Client: The target is a DUF1255 family protein from Bacteroidota: MFKLRRYHGDRVQSLTYEQNGEAASVGIMSPGEYEFGAMEKETTTVCSGEIAVKVGNETEWKTYKKGETFVVPSHTNFKMKVTGMSTYFCKYGE

The starting nanobody is: EVQLVESGGGVVQPGGSLRLSCAASGFTISNYVMYWYRQAAGIERELIAAYGFSGNTYYVDSVKGRFTISRDNSENTMYLQMNSLRAEDTGLYYCARDFDGRHYLGSSENIDSWGQGTLVTVSS

In silico complex, binder last:
């Protein structure tokens, strides 16, 4: 079974599921800047569009394109900024 | 039946302290991500703190360093220790359960259970 997650006034939404005991999500982001918190390590791959990311106390945006992956450690806040509709795949844990 | 009951609210002077409790029943509190939200008059509920699966915590900047969230699994209860209280901390404080809080900060629509709230008033 999968579950709908809603963030930032529905400007970011994802479907979260488990497969083979591993948690994952697929999500979509409208243009904007968003702050999130990671309870577990998140490994996120951009599926379409571009996502700029600042992890934790980083001061520079790093931009990730289709097929590129970034990691957010557990217990870490991060910011994402997109200028066009963008999609991602995220795995949780380990 | 899932229930969350907040207590510990009251009237306190600026700079004072309060300890809020959230007693949970109908589920095991350590199996869920738990939150504290607050609501000032005329404003939407705002997230203030989170307590994760393995005991990791999150605080919004406005309360960081002043508030401490904790959990007692044997009592099935979550706490919010509030220090250095300010007038802008006045509001109704809710505890809340997220059905799957792996990713947080955002919409309260991810909450599947709310308490009824406990009132905190900071005034001289």
């Amino acid at each position: 079974m999968f579950k709908l997650r809603r963030y930032h006034g529905d400007r970011v939404q994802s479907l979260t599921y488990e497969q083979n005991g591993e948690a994952a999500s697929v999500g979509i982001m409208s243009p904007g800047e968003y702050e999130f918190g990671a309870m577990e390590k998140e490994t996120t791959t951009v599926c379409s569009g571009e996502i700029a990311v600042k992890v934790g106390n980083e001061t520079e945006w790093k931009t990730y394109k289709k097929g590129e992956t970034f990691v957010v450690p557990s217990h870490t806040n991060f910011k994402m900024k997109v200028t066009g509709m963008s999609t991602y795949f995220c795995k949780y844990g380990e | 039946e899932v229930q969350l009951v907040e207590s510990g609210g009251g009237v306190v002077q600026p700079g004072g302290s309060l300890r809020l409790s959230c007693a949970a029943s109908g589920f095991t509190i350590s199996n869920y991500v738990m939150y504290w939200y607050r609501q000032a008059a005329g404003i939407e509920r705002e997230l203030i703190a989170a307590y994760g699966f393995s005991g990791n915590t999150y605080y919004v900047d406005s309360v960081k360093g002043r508030f401490t969230i904790s959990r007692d699994n044997s009592e099935n209860t979550m706490y919010l220790q509030m220090n250095s209280l300010r007038a802008e901390d006045t509001g109704l404080y809710y505890c809340a359960r997220d059905f799957d809080g792996r990713h947080y900060l955002g919409s309260s629509e991810n909450i599947d259970s709310w308490g009824q709230g406990t009132l905190v008033t900071v005034s001289s």

How does it sit?

Consultant: All structures and binding effects here are computed, not measured. Numbering runs sequentially along each chain, without an antibody scheme.

CDR3 makes most of the contacts. Its D98 forms a salt bridge with target R5, R102 pairs with target E18 and E40, and H103 nestles among target Y7, F36, E42 and F78. Binder Y104 lies along target G37 to M39, while CDR2 reaches target M39, H75 and N77. This design is our reference until a mutant outranks it.

Client: Is F53Y/H103F better, worse or the same as the reference?

Consultant: Worse, by prediction. In the reference, binder F53 only grazes target E40, while H103 hydrogen-bonds to target E42. Phenylalanine could suit the aromatic neighbours but cannot make that bond. This may explain the decline, though the mutant has no reliable pose and neither mutation is isolated.

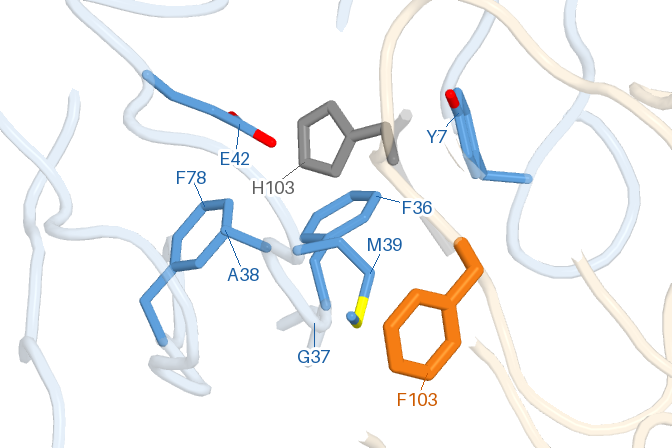
H103F beside target Y7, F36, E42 and F78, with the old side chain gray, the new one orange and target residues blue. Each close-up shows one of several predicted models, with close polar atoms joined by dashes; some don't hold up in repeat predictions, and the text doesn't count them.

Client: Gain, loss or no change from N56R/L105G?

Consultant: A predicted loss. Binder N56 hydrogen-bonds to target H75 and the M39 backbone, and L105 rests against target E35 and F36. Arginine may be too long for those bonds, while glycine removes the packing side chain. The mutant's own placement is uncertain.

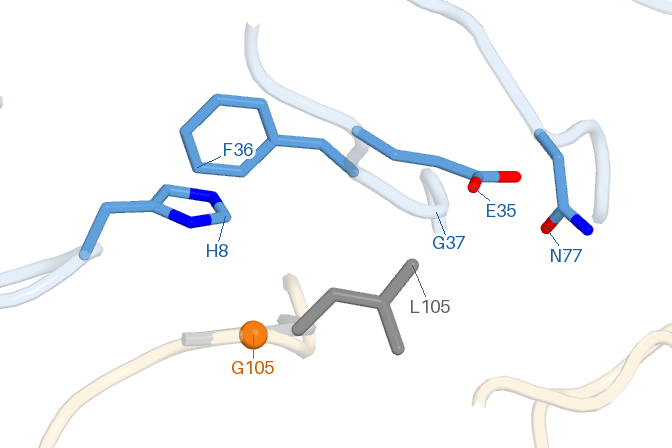
L105G near target E35, F36 and G37.

Client: Is binding impaired by D100E/G101E?

Consultant: Yes, severely, in the prediction. The backbone of binder D100 bonds to target R5, and G101 brushes target R5 and M39. No dependable pose emerges, but the glutamates may crowd the loop and bring unwelcome negative charge toward target E42.

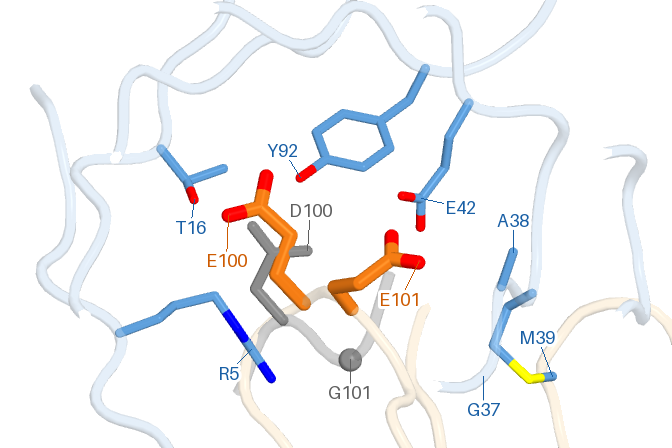
D100E/G101E among target R5, T16, M39, E42 and Y92.

Client: How does E109Q compare with the reference?

Consultant: About the same in predicted binding, so it is not kept. Binder E109 sits near the similarly charged target D10. Glutamine hydrogen-bonds to D10 instead and packs against target R6. Binder V33 and F53 also gain contact with target M39, and S54 with target H75. These attractive contacts do not explain the unchanged ranking.

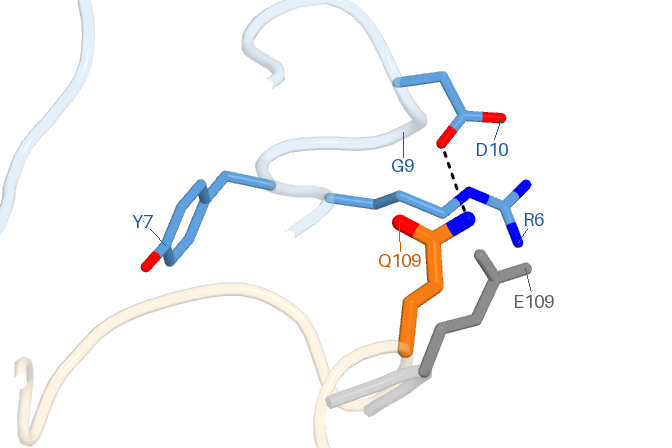
E109Q beside target R6 and D10.

Client: Does A50L/F99M bring a gain, a loss or no change?

Consultant: A computed loss. Binder A50 lightly touches target M39, and F99 lies against target K3 and R5. Leucine may need too much room, or flexible methionine may cover those long side chains less well than a ring. Without a trustworthy pose, both remain guesses.

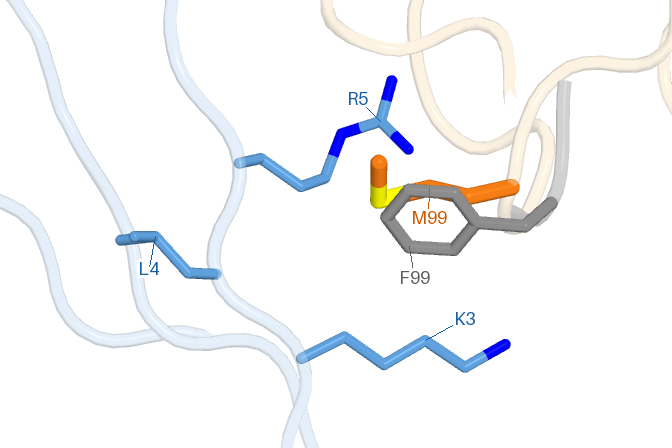
F99M beside target K3, L4 and R5.

Client: Does G106K impair binding?

Consultant: Yes, it is predicted to. Binder G106 skims target Y7 and H8. Where lysine would go is unresolved, but it may not fit there, or the loop may need glycine's backbone freedom.

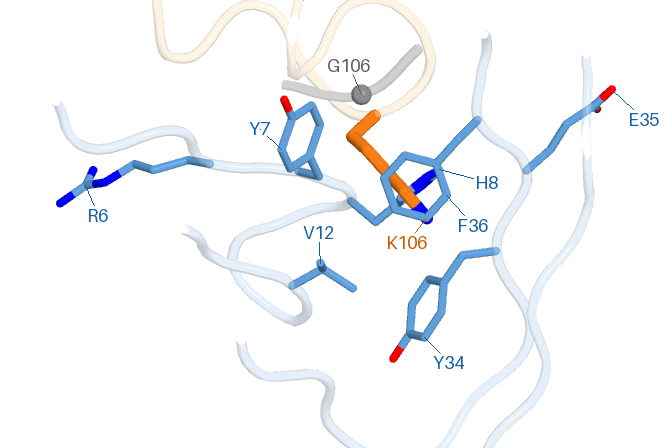
G106K laid onto the reference pose, near target Y7, H8 and F36.

Client: Is G52Y better, worse or the same?

Consultant: Worse, as modelled. Binder G52 sits at the edge of contact with target M39. A tyrosine ring might pack well on methionine, but the mutant has no convincing placement, suggesting that CDR2 lacks room for it here.

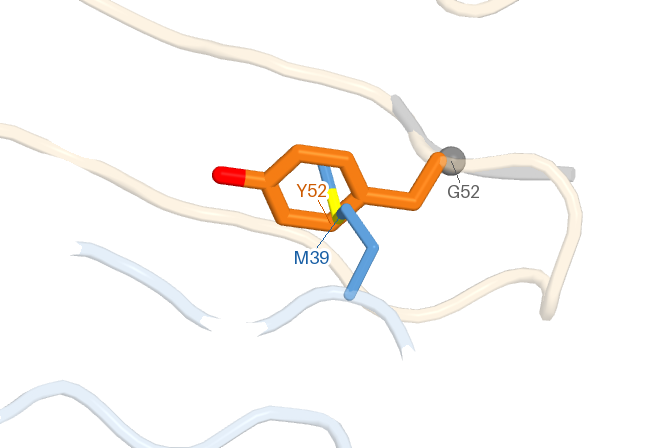
G52Y laid onto the reference pose, beside target M39.

Client: Gain, loss or no change from N110D?

Consultant: A loss in predicted binding. Binder N110 leans on target R5 and hydrogen-bonds to the R6 backbone. Aspartate might seem suited to these arginines, yet it cannot donate a hydrogen bond as the amide can. That is a plausible cause, although its own contacts are uncertain.

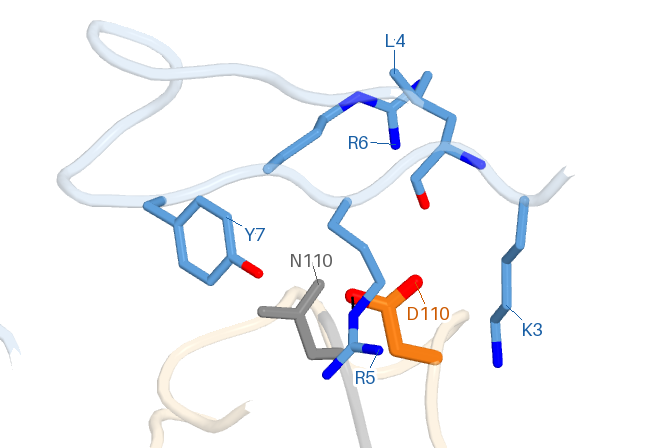
N110D beside target R5 and R6.

Client: Is binding impaired by A50Y/N110W?

Consultant: Yes, the prediction is weaker, with no settled pose. Tyrosine adds bulk where binder A50 just reaches target M39, and tryptophan replaces the compact N110 amide bonded to the target R6 backbone. Either ring could be too large.

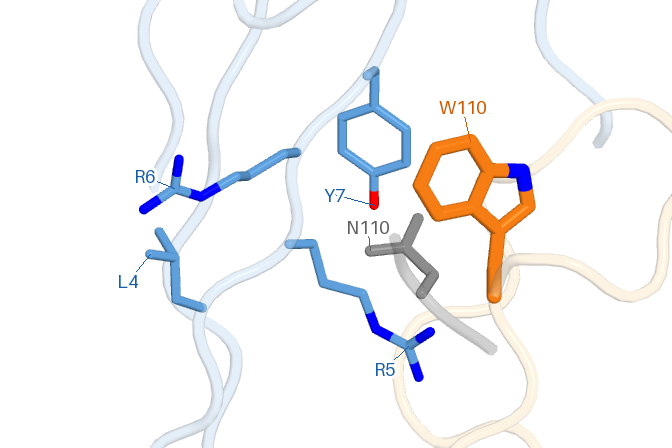
N110W against target L4, R5, R6 and Y7.

Client: Where does N56E/L105V rank against the reference?

Consultant: Far worse, by prediction. Glutamate lacks the donor group that binder N56 offers near target M39 and H75, and valine has less reach than L105 toward target E35 and F36. Both patches may suffer, but the mutant cannot be placed with confidence.

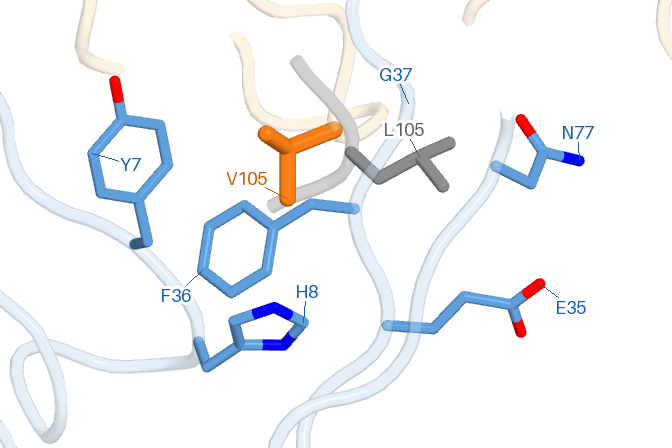
L105V near target H8, E35 and F36.

Client: Gain, loss or no change from D100N?

Consultant: A predicted gain, and this mutant becomes the reference. Binder D100 holds target R5 through its backbone; N100 hydrogen-bonds to R5 and also packs against target T16 and Y92. A neutral side chain probably settles against that surface more easily than a charged one.

The pose shifts too. Binder V33 and F53 engage target E40, while R102 gives up its salt bridge to E40, its backbone bond to target M39 and its packing on target Y92.

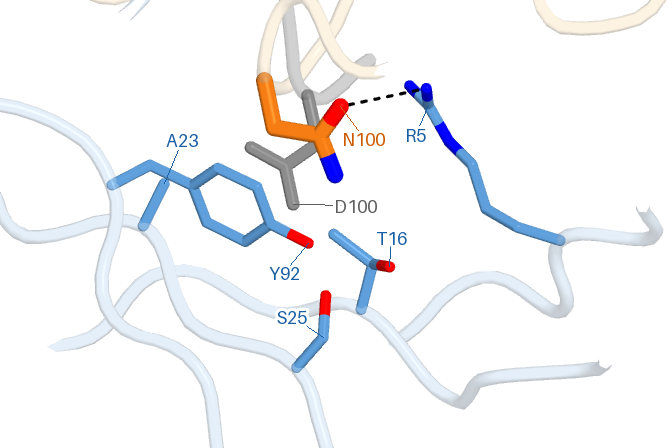
D100N near target R5, T16 and Y92, with the old binder laid onto the new pose.

Client: Does D112E impair binding?

Consultant: Yes, in the model. Either acid forms a salt bridge with target K3. However, binder R97 now lies near K3 and binder E109 near target D10, both like-charge pairings. These may outweigh a new hydrogen bond from binder H103 to the target G37 backbone.

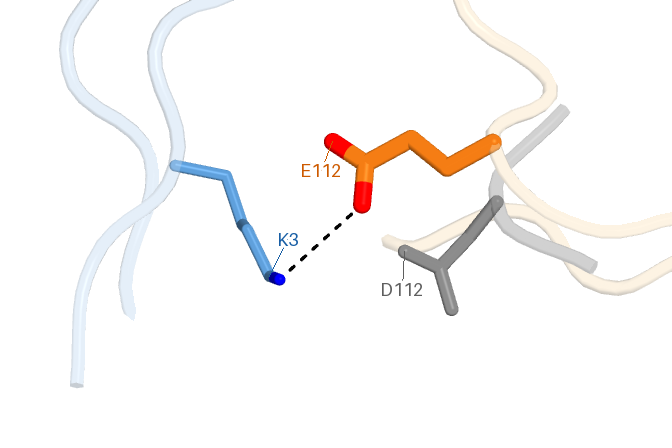
D112E beside target K3.

Client: Is N100E/N110D better, worse or the same?

Consultant: Far worse, as computed, and without a credible pose. Acids replace binder N100, against target R5, T16 and Y92, and N110, against target R5. N110D is already unfavorable alone in the starting design, and restoring charge at 100 probably adds to the cost.

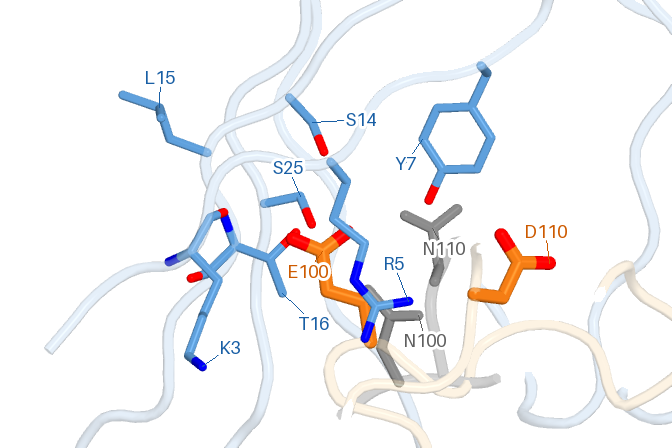
N100E/N110D laid onto the reference pose, near target K3, R5 and T16.

Client: Does T57I/F99L give a gain, a loss or no change?

Consultant: A predicted gain, so both mutations join D100N in the reference. Binder L99 keeps the phenylalanine's contacts with target K3 and T16 and adds R5. I57 loses the threonine's backbone bond to target H75 and only grazes target M39.

Elsewhere, binder S54 gains hydrogen bonds to target E40, and H103 to target G37, while N56 loses its bond to target M39, and N100 its bond to target R5. The overall fit may be better, but neither mutation earns the credit alone.

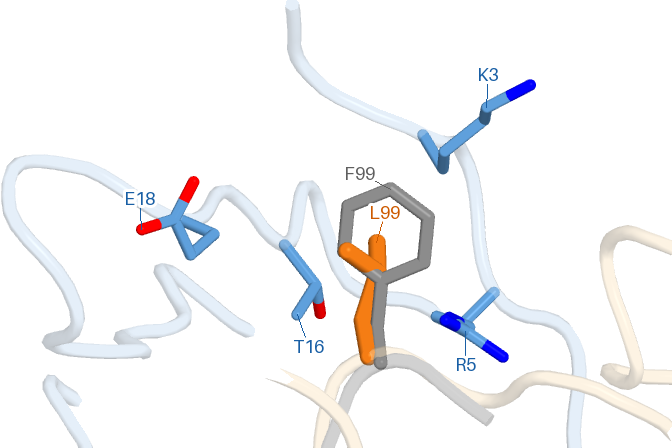
F99L among target K3, R5, T16 and E18.

Client: Is binding impaired by Y32R/Y51W?

Consultant: Yes, predicted binding falls sharply. Binder Y32 and Y51 have only glancing contact with target E18 and M39, respectively, and the mutant's pose is unclear. Those contacts do not explain so large a drop; the tyrosines may support the binder's own loops.

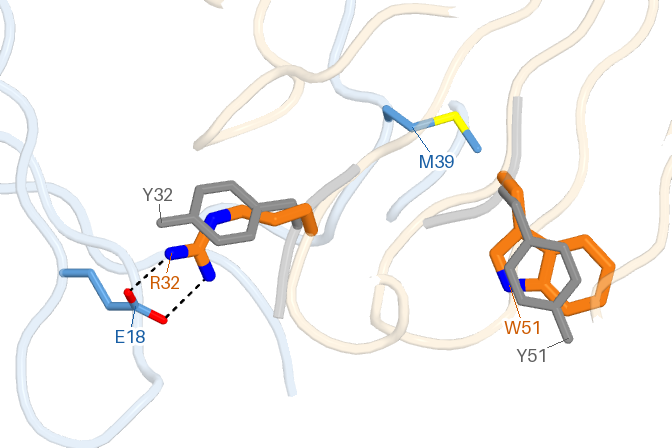
Y32R/Y51W with target E18 and M39.

Client: Is N100D better, worse or the same as the reference?

Consultant: Far worse, by prediction. Binder N100 rests on target T16 and Y92 and hydrogen-bonds to Y92. Aspartate is nearly the same shape yet yields no reliable pose, which points to its charge as the likely problem.

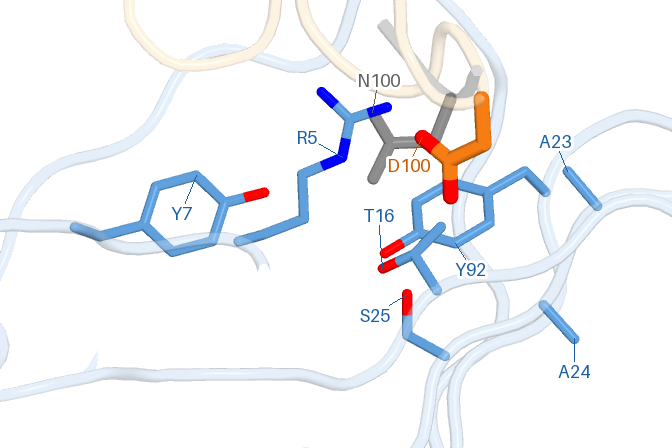
N100D laid onto the reference pose, near target R5, T16 and Y92.

Client: Gain, loss or no change from F53Y/G101Y?

Consultant: A large predicted loss. Binder F53 now packs against target E40, Y92 and G93, with a backbone bond to E40, and G101 pairs backbone to backbone with target M39. An added hydroxyl at 53 or a ring at 101 could disrupt that close fit, though the mutant's arrangement is unresolved.

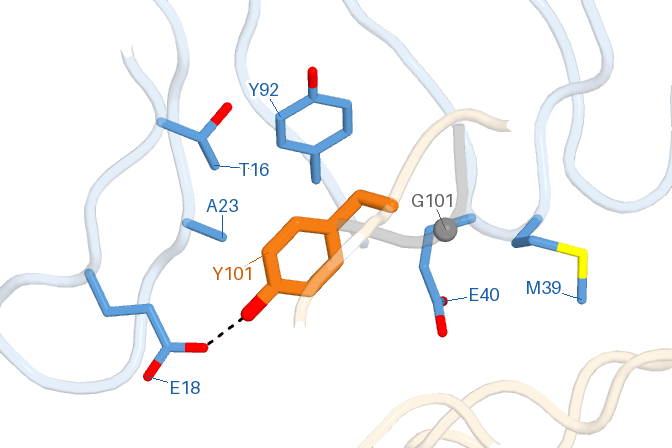
G101Y near target M39, E40 and Y92.

Client: Does G52H/N100I impair binding?

Consultant: Yes, greatly, as modelled, leaving no dependable pose. Histidine adds bulk where binder G52 skirts target M39 and E40, echoing G52Y. Isoleucine cannot keep the side-chain hydrogen bonding of binder N100 near target Y92. This pair alone cannot separate the effects.

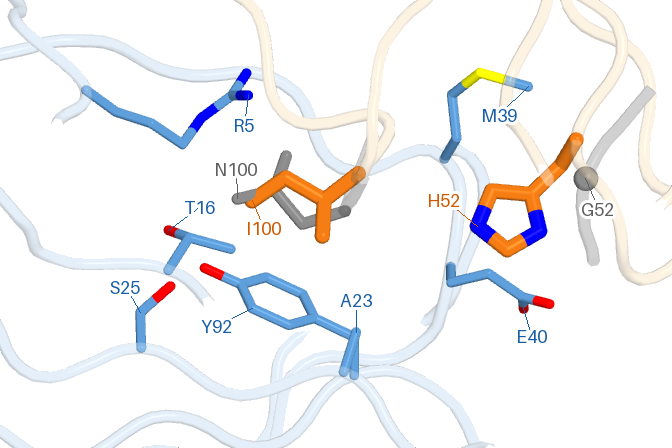
G52H/N100I with target T16, M39, E40 and Y92.

Client: Is N31H/N100I better, worse or the same?

Consultant: Better, by prediction, and it becomes the reference. Binder I100 loses the hydrogen bond to target Y92 but packs against R5 as well as T16 and Y92. H31 trades the asparagine's contact with target G21 for a light touch on target E18. Binder L99 moves from target K3, R5 and T16 to Y17 and E18, and V33 gains target M39.

Neither mutation is isolated, but position 100 appears to accept a nonpolar side chain, making G52H the likelier culprit in G52H/N100I.

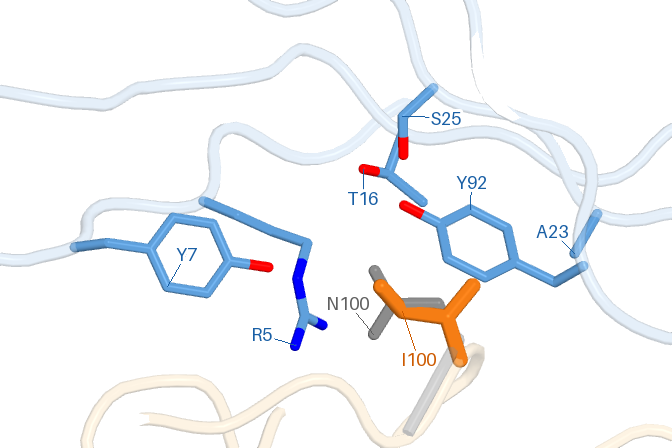
N100I among target R5, T16 and Y92.

Client: Which design ranks highest overall?

Consultant: The one carrying N31H/T57I/F99L/D100I relative to the start: EVQLVESGGGVVQPGGSLRLSCAASGFTISHYVMYWYRQAAGIERELIAAYGFSGNIYYVDSVKGRFTISRDNSENTMYLQMNSLRAEDTGLYYCARDLIGRHYLGSSENIDSWGQGTLVTVSS

Its predicted binding is far better than the starting design's, with moderate confidence in the modelled interface.

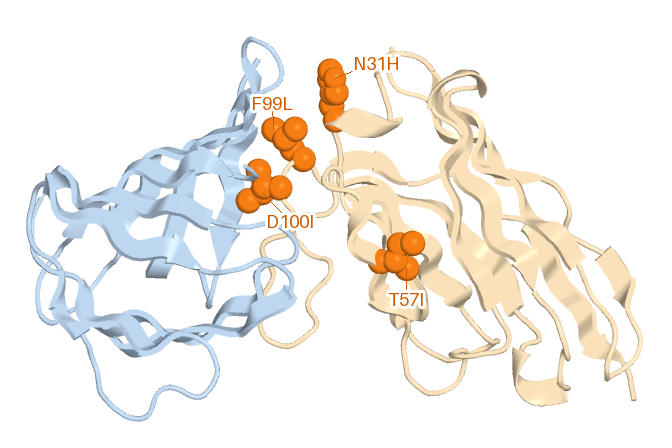
The whole final complex, target pale blue and binder pale orange, with the N31H/T57I/F99L/D100I side chains as orange spheres.

Client: What does this target want from a binder?

Consultant: The predictions favor an interface led by CDR3, most clearly with an uncharged residue at binder position 100, asparagine or isoleucine, against target T16 and Y92. In the top design, binder D98 pairs with target R5, L99 covers target Y17, E18 and A23, and the N110 amide bonds to the target R6 backbone.

Binder R102 fills the site first held by H103, against target Y7 and F36, with a salt bridge to E42. The backbones of binder G101 and H103 pair with target M39 and G37. From CDR2, aromatic F53 and small, polar S54 hold target E40.

The predictions disfavor acids at binder positions 100 and 110, despite the nearby target R5, along with a longer acid at 112 and large replacements for G52 or G106. They also favor keeping A50 and G101 small and retaining N56 and L105, though that evidence comes only from paired mutations.